Q: What is the starting design, and how does it sit on its target?

The target is the 13 kDa ribonucleoprotein-associated protein of Eremothecium gossypii: MSSTPNPKAFPLADAALTQQILDVVQQASNMRQLKKGANEATKTLNRGISEFIIMAADCEPIEILLHLPLLCEDKNVPYVFVPSRVALGRACGVSRPVIAASITTNDASAIKSQIYAVKDKIETLLI

The binder is a nanobody, starting as: QVQLQESGGGLVQPGGSLRLSCAASGRIDYTALESWFRQAPGKEREFVATATWIFGRIFYADSVQGRFTVSRDNAKNTVYLQMNSLKPEDTAVYYCAILRFADDADFEAYWGQGTQVTVSS

Modelled complex:
Amino acid sequence: MSSTPNPKAFPLADAALTQQILDVVQQASNMRQLKKGANEATKTLNRGISEFIIMAADCEPIEILLHLPLLCEDKNVPYVFVPSRVALGRACGVSRPVIAASITTNDASAIKSQIYAVKDKIETLLI
Amino acid sequence: QVQLQESGGGLVQPGGSLRLSCAASGRIDYTALESWFRQAPGKEREFVATATWIFGRIFYADSVQGRFTVSRDNAKNTVYLQMNSLKPEDTAVYYCAILRFADDADFEAYWGQGTQVTVSS
Repeated sequence: MSSTPNPKAFPLADAALTQQILDVVQQASNMRQLKKGANEATKTLNRGISEFIIMAADCEPIEILLHLPLLCEDKNVPYVFVPSRVALGRACGVSRPVIAASITTNDASAIKSQIYAVKDKIETLLI
Repeated sequence: QVQLQESGGGLVQPGGSLRLSCAASGRIDYTALESWFRQAPGKEREFVATATWIFGRIFYADSVQGRFTVSRDNAKNTVYLQMNSLKPEDTAVYYCAILRFADDADFEAYWGQGTQVTVSS
């Protein structure tokens, strides 16, 4: 499903990348490598423990999230928008919408290769 | 619970300026966003500006970018919206709001009462 994109929600993952991102989010939640919510995502960036940040493009107003791209750029952390906050919420394991989430660093993680594969794809969007 | 009171609205000619104030009674979490919205007659409430004080960043709707400026006086616990180069389409009731993120939700908004701004000849 596609939504009307907000041009400020850049970069927006296509459908295939979105599904890959949401799968990793769900796995990260199971591995306790996920922080959900814009405040928690901000904290992981300030603490230097974020691998990448996911945001929802259908957040209205989108501007309440826009400090996150700037902080990510300052901390050299990849970031990406997915179309639906409802879908992001489900991937996070909650029944309510989630507008931002952070995949956290764990060098010993069983899903490290999957996280890095997604991170690499996100980085190509940010060029 | 925080209470918000806007002031400074009024009638102004096109091209003029006006400064709105939003005084808060009560403590505001440093992670909350202090925001301005407006509602013109017959229209939905629309976003004007939001300030992320933890990062010193302020984001504006495209329609007001470059004309409106948000600032804060921490001693007075008051947020200001400086509106320059006003146009008739800026006519609206202006609301300040505190937006707070919740872990499992989009955000919660706590609204002031609103102040009328009218831009006409």

A: All structures and binding effects here are computed, not measured. Numbering is sequential along each chain, without an antibody scheme.

The binder's CDR2 lies against the target's helical residues T42, E63, L66, H67 and L70, while CDR3 reaches the target's K36, A38, N39 and I99. The binder's L33, F37, F47 and F107 gather around the target's P61 and I64, and its framework D62 forms a salt bridge with the target's K8. Each step mutates the incumbent, the best binder so far.

Q: The first step combines F59S in CDR2 with F107N in CDR3. F59 rests on the target's E63, L66, H67 and L70, and F107 on its P61 and I64. Keep, cut, or indifferent?

A: Cut; predicted binding worsens sharply, and no reliable pose emerges. Small polar side chains probably cannot cover the greasy surfaces those rings did, though their separate effects are unknown.

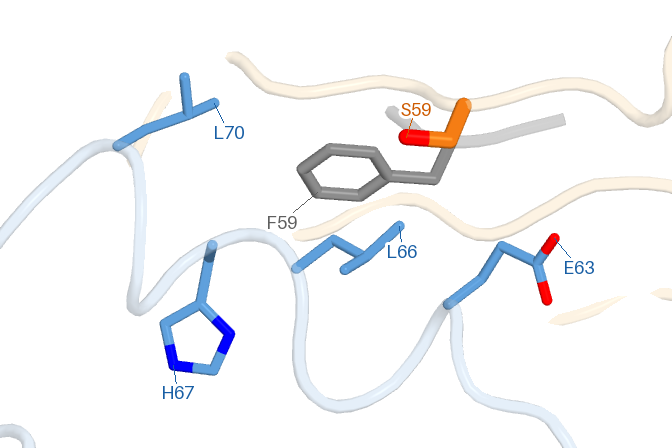
F59S beside the target's E63, L66, H67 and L70, with the old side chain gray, the new one orange and target residues blue. These views use one predicted model apiece and draw its polar contacts as dashes; the description keeps to bonds found in a majority of the models.

Q: Next come F55P and F59L, both in CDR2. F55 lies against the target's T42 and H67, and F59 against its E63-to-L70 stretch. Improvement or regression?

A: A large predicted regression, with the binder's placement uncertain. Leucine is hydrophobic but lacks a broad flat face, and proline may distort the loop. Either could be responsible.

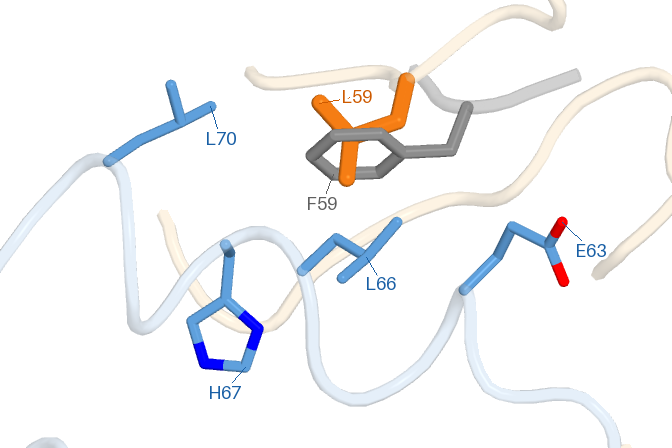
F59L with the target's E63, L66, H67 and L70.

Q: D104 in CDR3 leans on the target's K36. Which direction does affinity move with D104F?

A: Nowhere much, by prediction, so the incumbent stays. F104 touches the target's K36, V94 and V98, and the binder's A105 gains a backbone hydrogen bond with the target's P97. The binder's F37 loses the target's P61, however, so gains and losses may cancel.

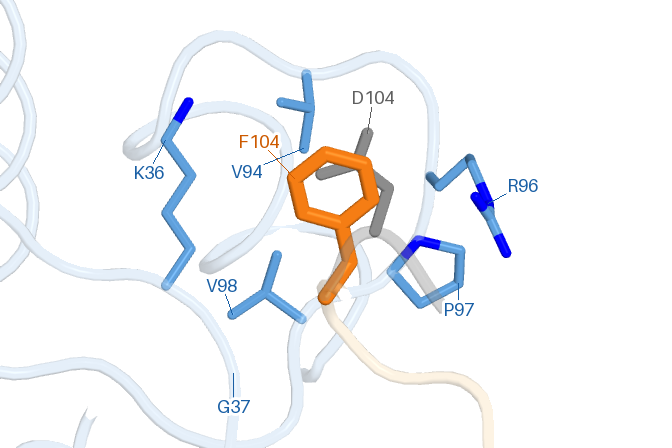
D104F with the target's K36, G37, V94 and R96 to V98.

Q: T50 in CDR2 touches the target's E63, and F101 in CDR3 nestles against its A38, N39, I64 and I99. Do T50P and F101W make the binder less effective?

A: Yes, far less effective in the prediction, which yields no trustworthy pose. Tryptophan may be too large for that niche, or proline may disrupt the binder's strand.

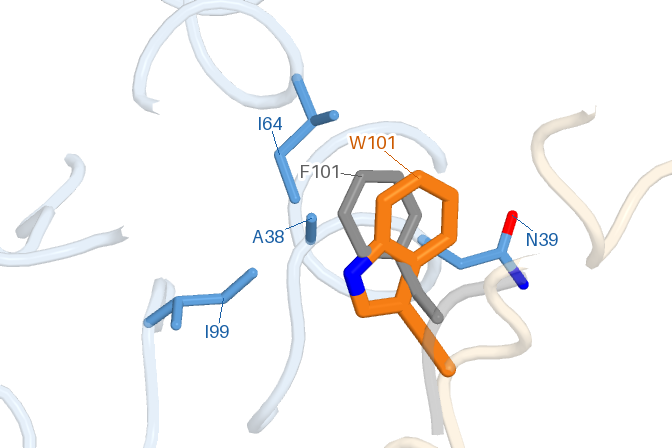
F101W with the target's A38, N39, I64 and I99.

Q: Starting from those same contacts, do T50I and F101M give the target a stronger partner?

A: No, a much weaker one is predicted, again without a dependable pose. Flexible methionine may fill the niche less well than a rigid ring, but the bulkier isoleucine could also be responsible.

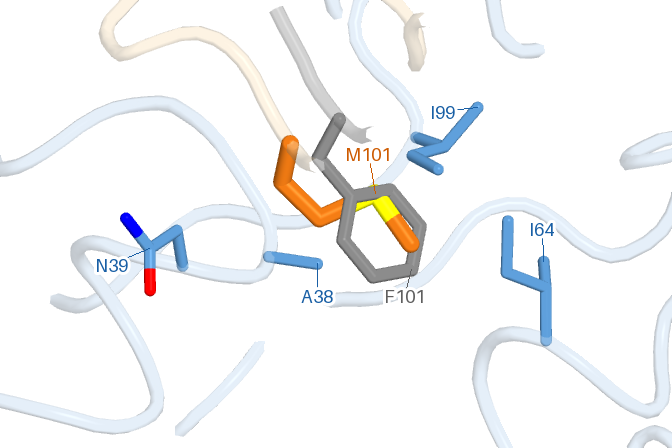
F101M with the target's A38, N39, I64 and I99.

Q: In CDR3, L99 grazes the target's I64, and D103 sits near the target's E40, which shares its negative charge. What is the call on L99Y with D103T?

A: Cut; computed binding falls steeply, and the binder finds no convincing position. Removing a repulsion would ordinarily help, so crowding by tyrosine is a plausible, unproven explanation.

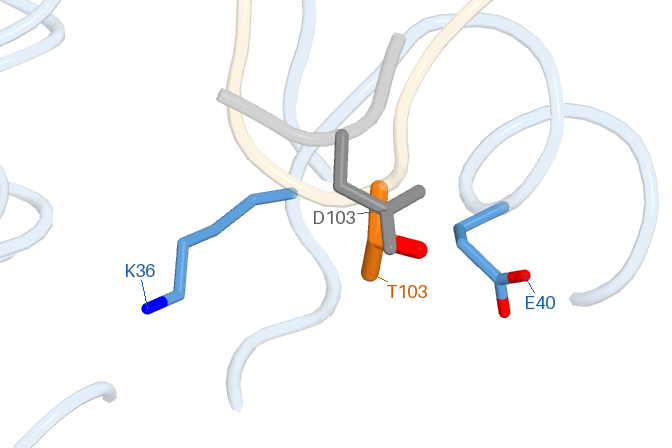
D103T with the target's K36 and E40.

Q: T50 touches the target's E63, and F55 its T42 and H67. Is T50V with F55Y an improvement or a regression?

A: Neither; it is predicted to perform on par and is not kept. Both contacts persist, and Y55 adds a hydrogen bond to the target's T42. The mutations largely preserve shape, which may be why they are tolerated.

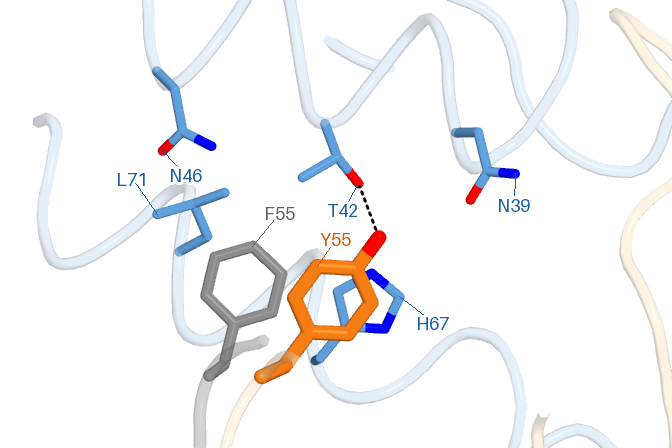
F55Y with the target's N39, T42, N46, H67 and L71.

Q: Now F55Y, at the ring against the target's T42 and H67, comes with A105G. A105 in CDR3 only brushes the target's R96 and P97. Which way does affinity go?

A: Upward in the model, and both mutations enter the incumbent. Y55 keeps the ring's packing, while G105 forms a backbone-to-backbone hydrogen bond with the target's I99. Glycine's flexibility may let the loop approach the target more closely, though neither mutation is tested alone.

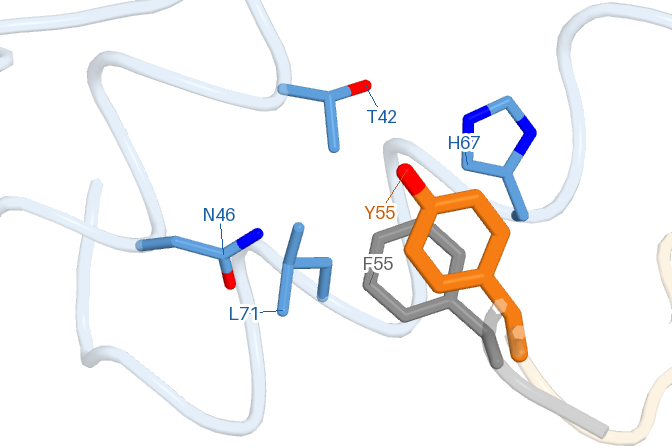
F55Y with the target's T42, N46, H67 and L71.

Q: F107 in CDR3 now rests on the target's I64. Does F107Y make the binder less effective?

A: No, it is predicted to be more effective, and it carries forward. Y107 retains the target's I64, packs against E60 and hydrogen-bonds to the E60 backbone. The binder's D106 also gains the target's I99. The hydroxyl appears to add a polar anchor while preserving the ring's fit.

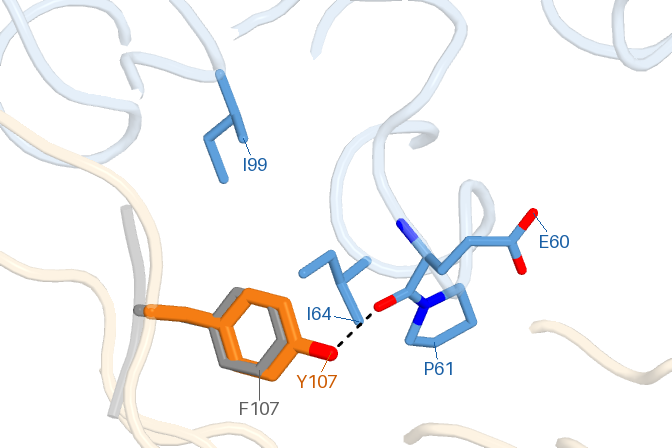
F107Y with the target's E60, P61, I64 and I99.

Q: Y55 in CDR2 covers the target's T42 and H67. Does Y55G make a stronger partner?

A: No, a weaker one by prediction, so tyrosine stays. G55 makes no lasting target contact, and the binder's D106 loses the target's I99. This single mutation suggests that the ring provides useful packing, although glycine may also loosen the loop.

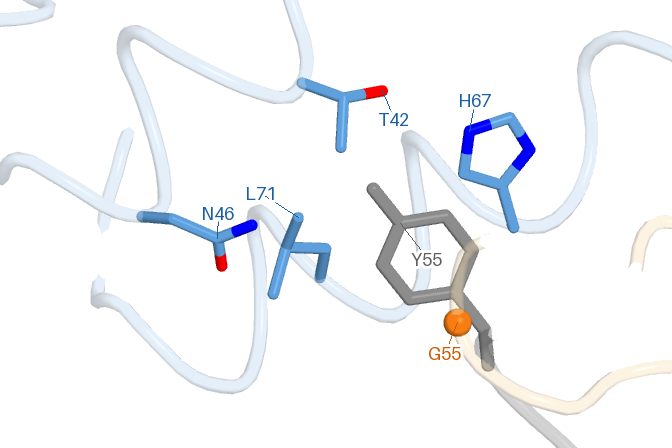
Y55G with the target's T42, N46, H67 and L71.

Q: In CDR3, A102 skims the target's G37, and D104 leans on its K36. Keep or cut A102Y with D104K?

A: Cut; predicted binding is much worse. Y102 packs against and hydrogen-bonds to the target's R96, while K104 only brushes the target's K36, V94, P97 and V98. A positive charge near the target's K36 and R96 may be unwelcome, but tyrosine's bulk could matter too.

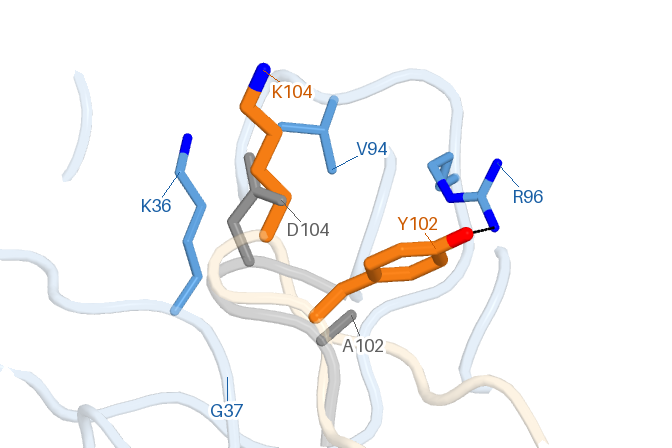
D104K and A102Y with the target's K36, G37, V94 and R96.

Q: L33 in CDR1 touches the target's I64, as does Y107, which also bonds to the target's E60 backbone. Is L33F with Y107Q an improvement or a regression?

A: A severe predicted regression, leaving the pose unresolved. Glutamine can hydrogen-bond but offers no aromatic face, and phenylalanine may crowd the target's I64. The two effects cannot be separated.

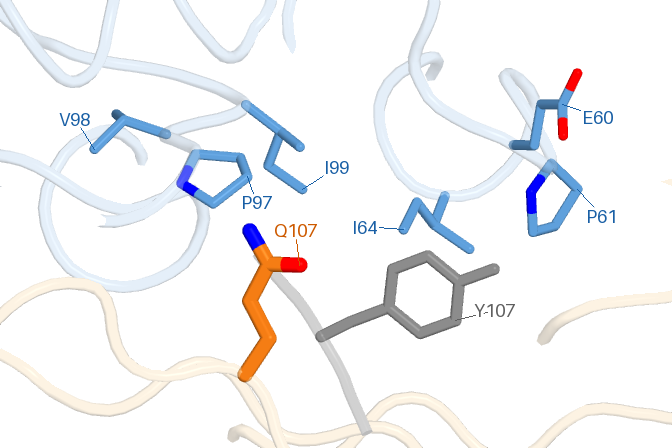
Y107Q with the target's E60, P61, I64 and P97 to I99.

Q: A102 lightly touches the target's G37, and D103 its K36, G37 and E40. Where does affinity move with A102L and D103L in CDR3?

A: Upward, as computed, and both join the incumbent. L102 still just skims the target's G37. L103 packs against the target's E40, and its backbone hydrogen-bonds to R96. Replacing an acid near E40 with a neutral packing group plausibly helps, though the gain belongs to the pair.

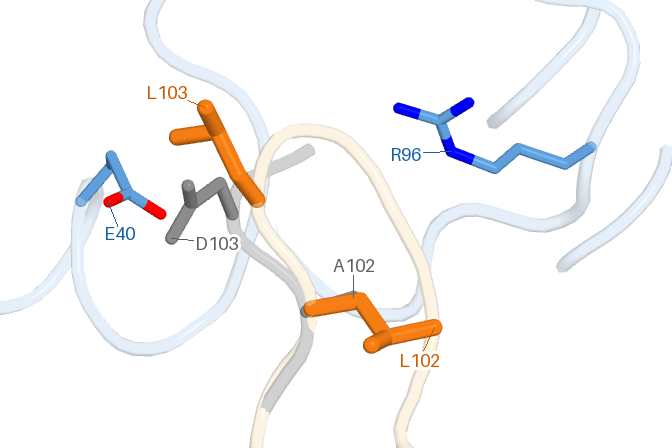
D103L and A102L with the target's E40 and R96.

Q: L99 in CDR3 still only grazes the target's I64. Does L99F alone make the binder less effective?

A: Yes, far less effective by prediction. F99 packs on the target's P61 and I64, and new salt bridges appear elsewhere. Yet the binder's F47, T50 and F59 lose the target's P61, I64 and E63, respectively. The larger ring seems to push established contacts apart.

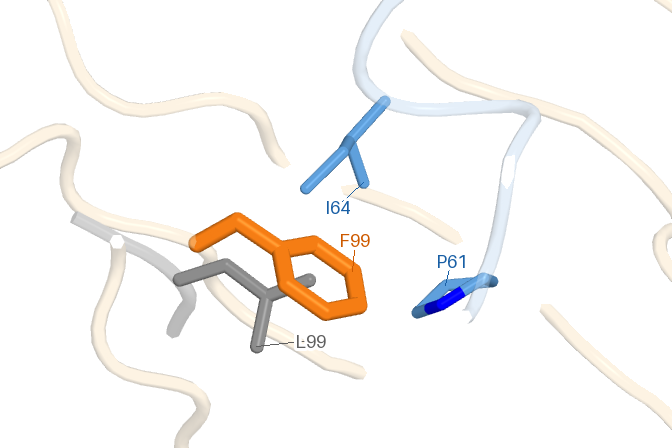
L99F with the target's P61 and I64.

Q: R57 in CDR2 lies on the target's L70. D104 touches the target's K36 and bonds to R96 through the backbone. Do R57Y and D104S make a stronger partner?

A: Yes, a stronger one is predicted, and both are kept. Y57 covers the target's H67 and L70, S104 makes only glancing contacts, and the binder's Y107 gains the target's I99. Some contacts go, including the binder's Y55 packing on the target's H67 and its D106 salt bridge to the target's R85. A ring may suit the helix surface better than arginine, but serine's share is unknown.

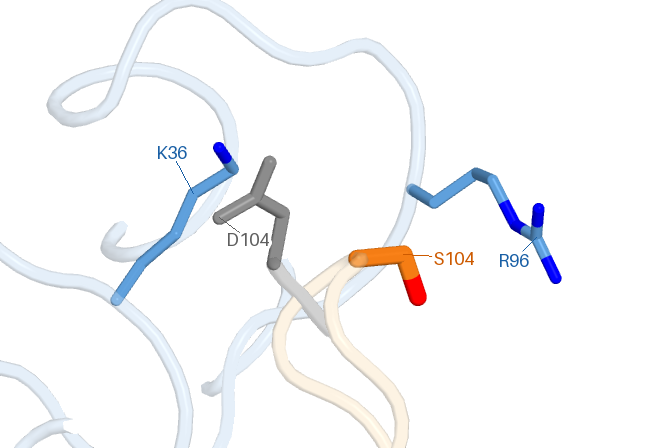
D104S with the target's K36 and R96.

Q: T31 in CDR1 hydrogen-bonds to the target's N39, and L99 brushes its I64. What is the call on T31D with L99F?

A: Cut; modelled binding drops sharply. D31 keeps the hydrogen bond, and F99 again reaches the target's P61 and I64. The binder's F47 loses the target's P61 once more, and its Y55 and Y60 lose hydrogen bonds to the target's N46 and K8. This resembles L99F alone, so it says little about aspartate.

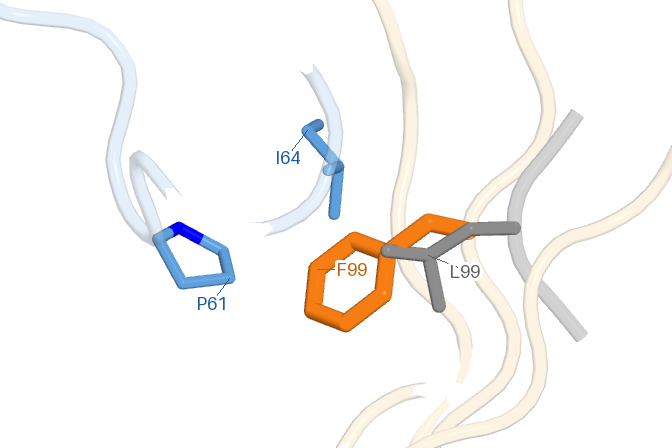
L99F with the target's P61 and I64.

Q: F101 contacts the target's A38, N39, I64, H67 and I99, and L103 rests on its E40. Is F101L with L103D an improvement or a regression?

A: A large predicted regression. L101 holds only the target's N39, through packing and a backbone hydrogen bond, and D103 merely skims the target's K36 and G37. The binder's T31 trades its hydrogen bond to the target's N39 for packing. Both the lost ring and the restored acid probably cost something.

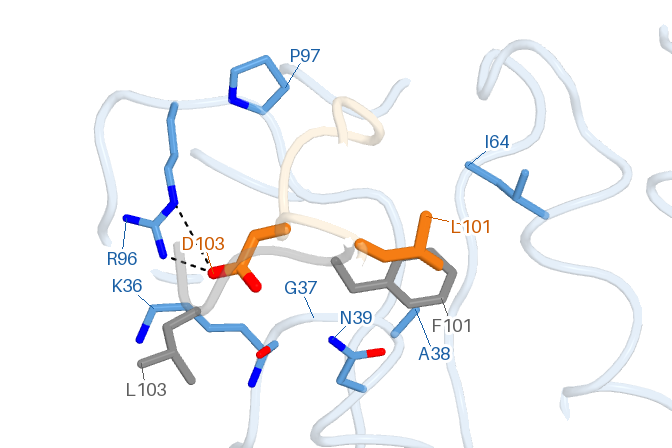
F101L and L103D with the target's K36 to N39, I64, R96 and P97.

Q: Which design is best overall?

A: The incumbent from step 15, carrying F55Y, R57Y, A102L, D103L, D104S, A105G and F107Y. It is predicted to bind far better than the start, with a confidently modelled interface.

Its sequence is: QVQLQESGGGLVQPGGSLRLSCAASGRIDYTALESWFRQAPGKEREFVATATWIYGYIFYADSVQGRFTVSRDNAKNTVYLQMNSLKPEDTAVYYCAILRFLLSGDYEAYWGQGTQVTVSS

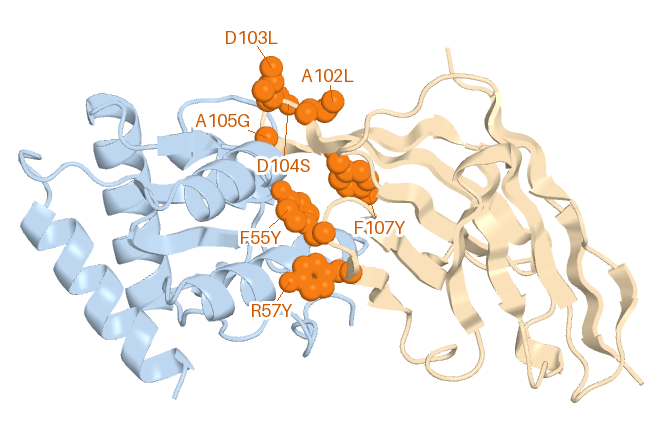
The final complex, with the target pale blue, the binder pale orange and side chains that differ from the start as orange spheres.

Q: What does this target want from a binder?

A: The predictions favor aromatic faces along its helices: the binder's Y55 at the target's T42 and N46, Y57 and F59 around H67 and L70, and F101 between N39, I64 and I99. At binder position 107 they favor tyrosine, whose ring covers the target's I64 while its hydroxyl can reach the E60 backbone. The binder's L33, F37 and F47 complete the packing around the target's P61 and I64, while its T31 and D62 supply polar links to the target's N39 and K8.

In CDR3, the favored design has neutral leucine at 103 beside the target's E40, serine at 104, and glycine at 105 pairing with the target's I99 backbone. These arrive in paired mutations, so their individual value is uncertain.

The predictions argue most directly against enlarging the binder's L99 to a ring or stripping the side chain from position 55. Paired mutations also caution against replacing the binder's F59 or F101, removing the ring at 107, or placing an acid at 103 or a lysine at 104. New contacts appear to help most when the existing packing is largely preserved.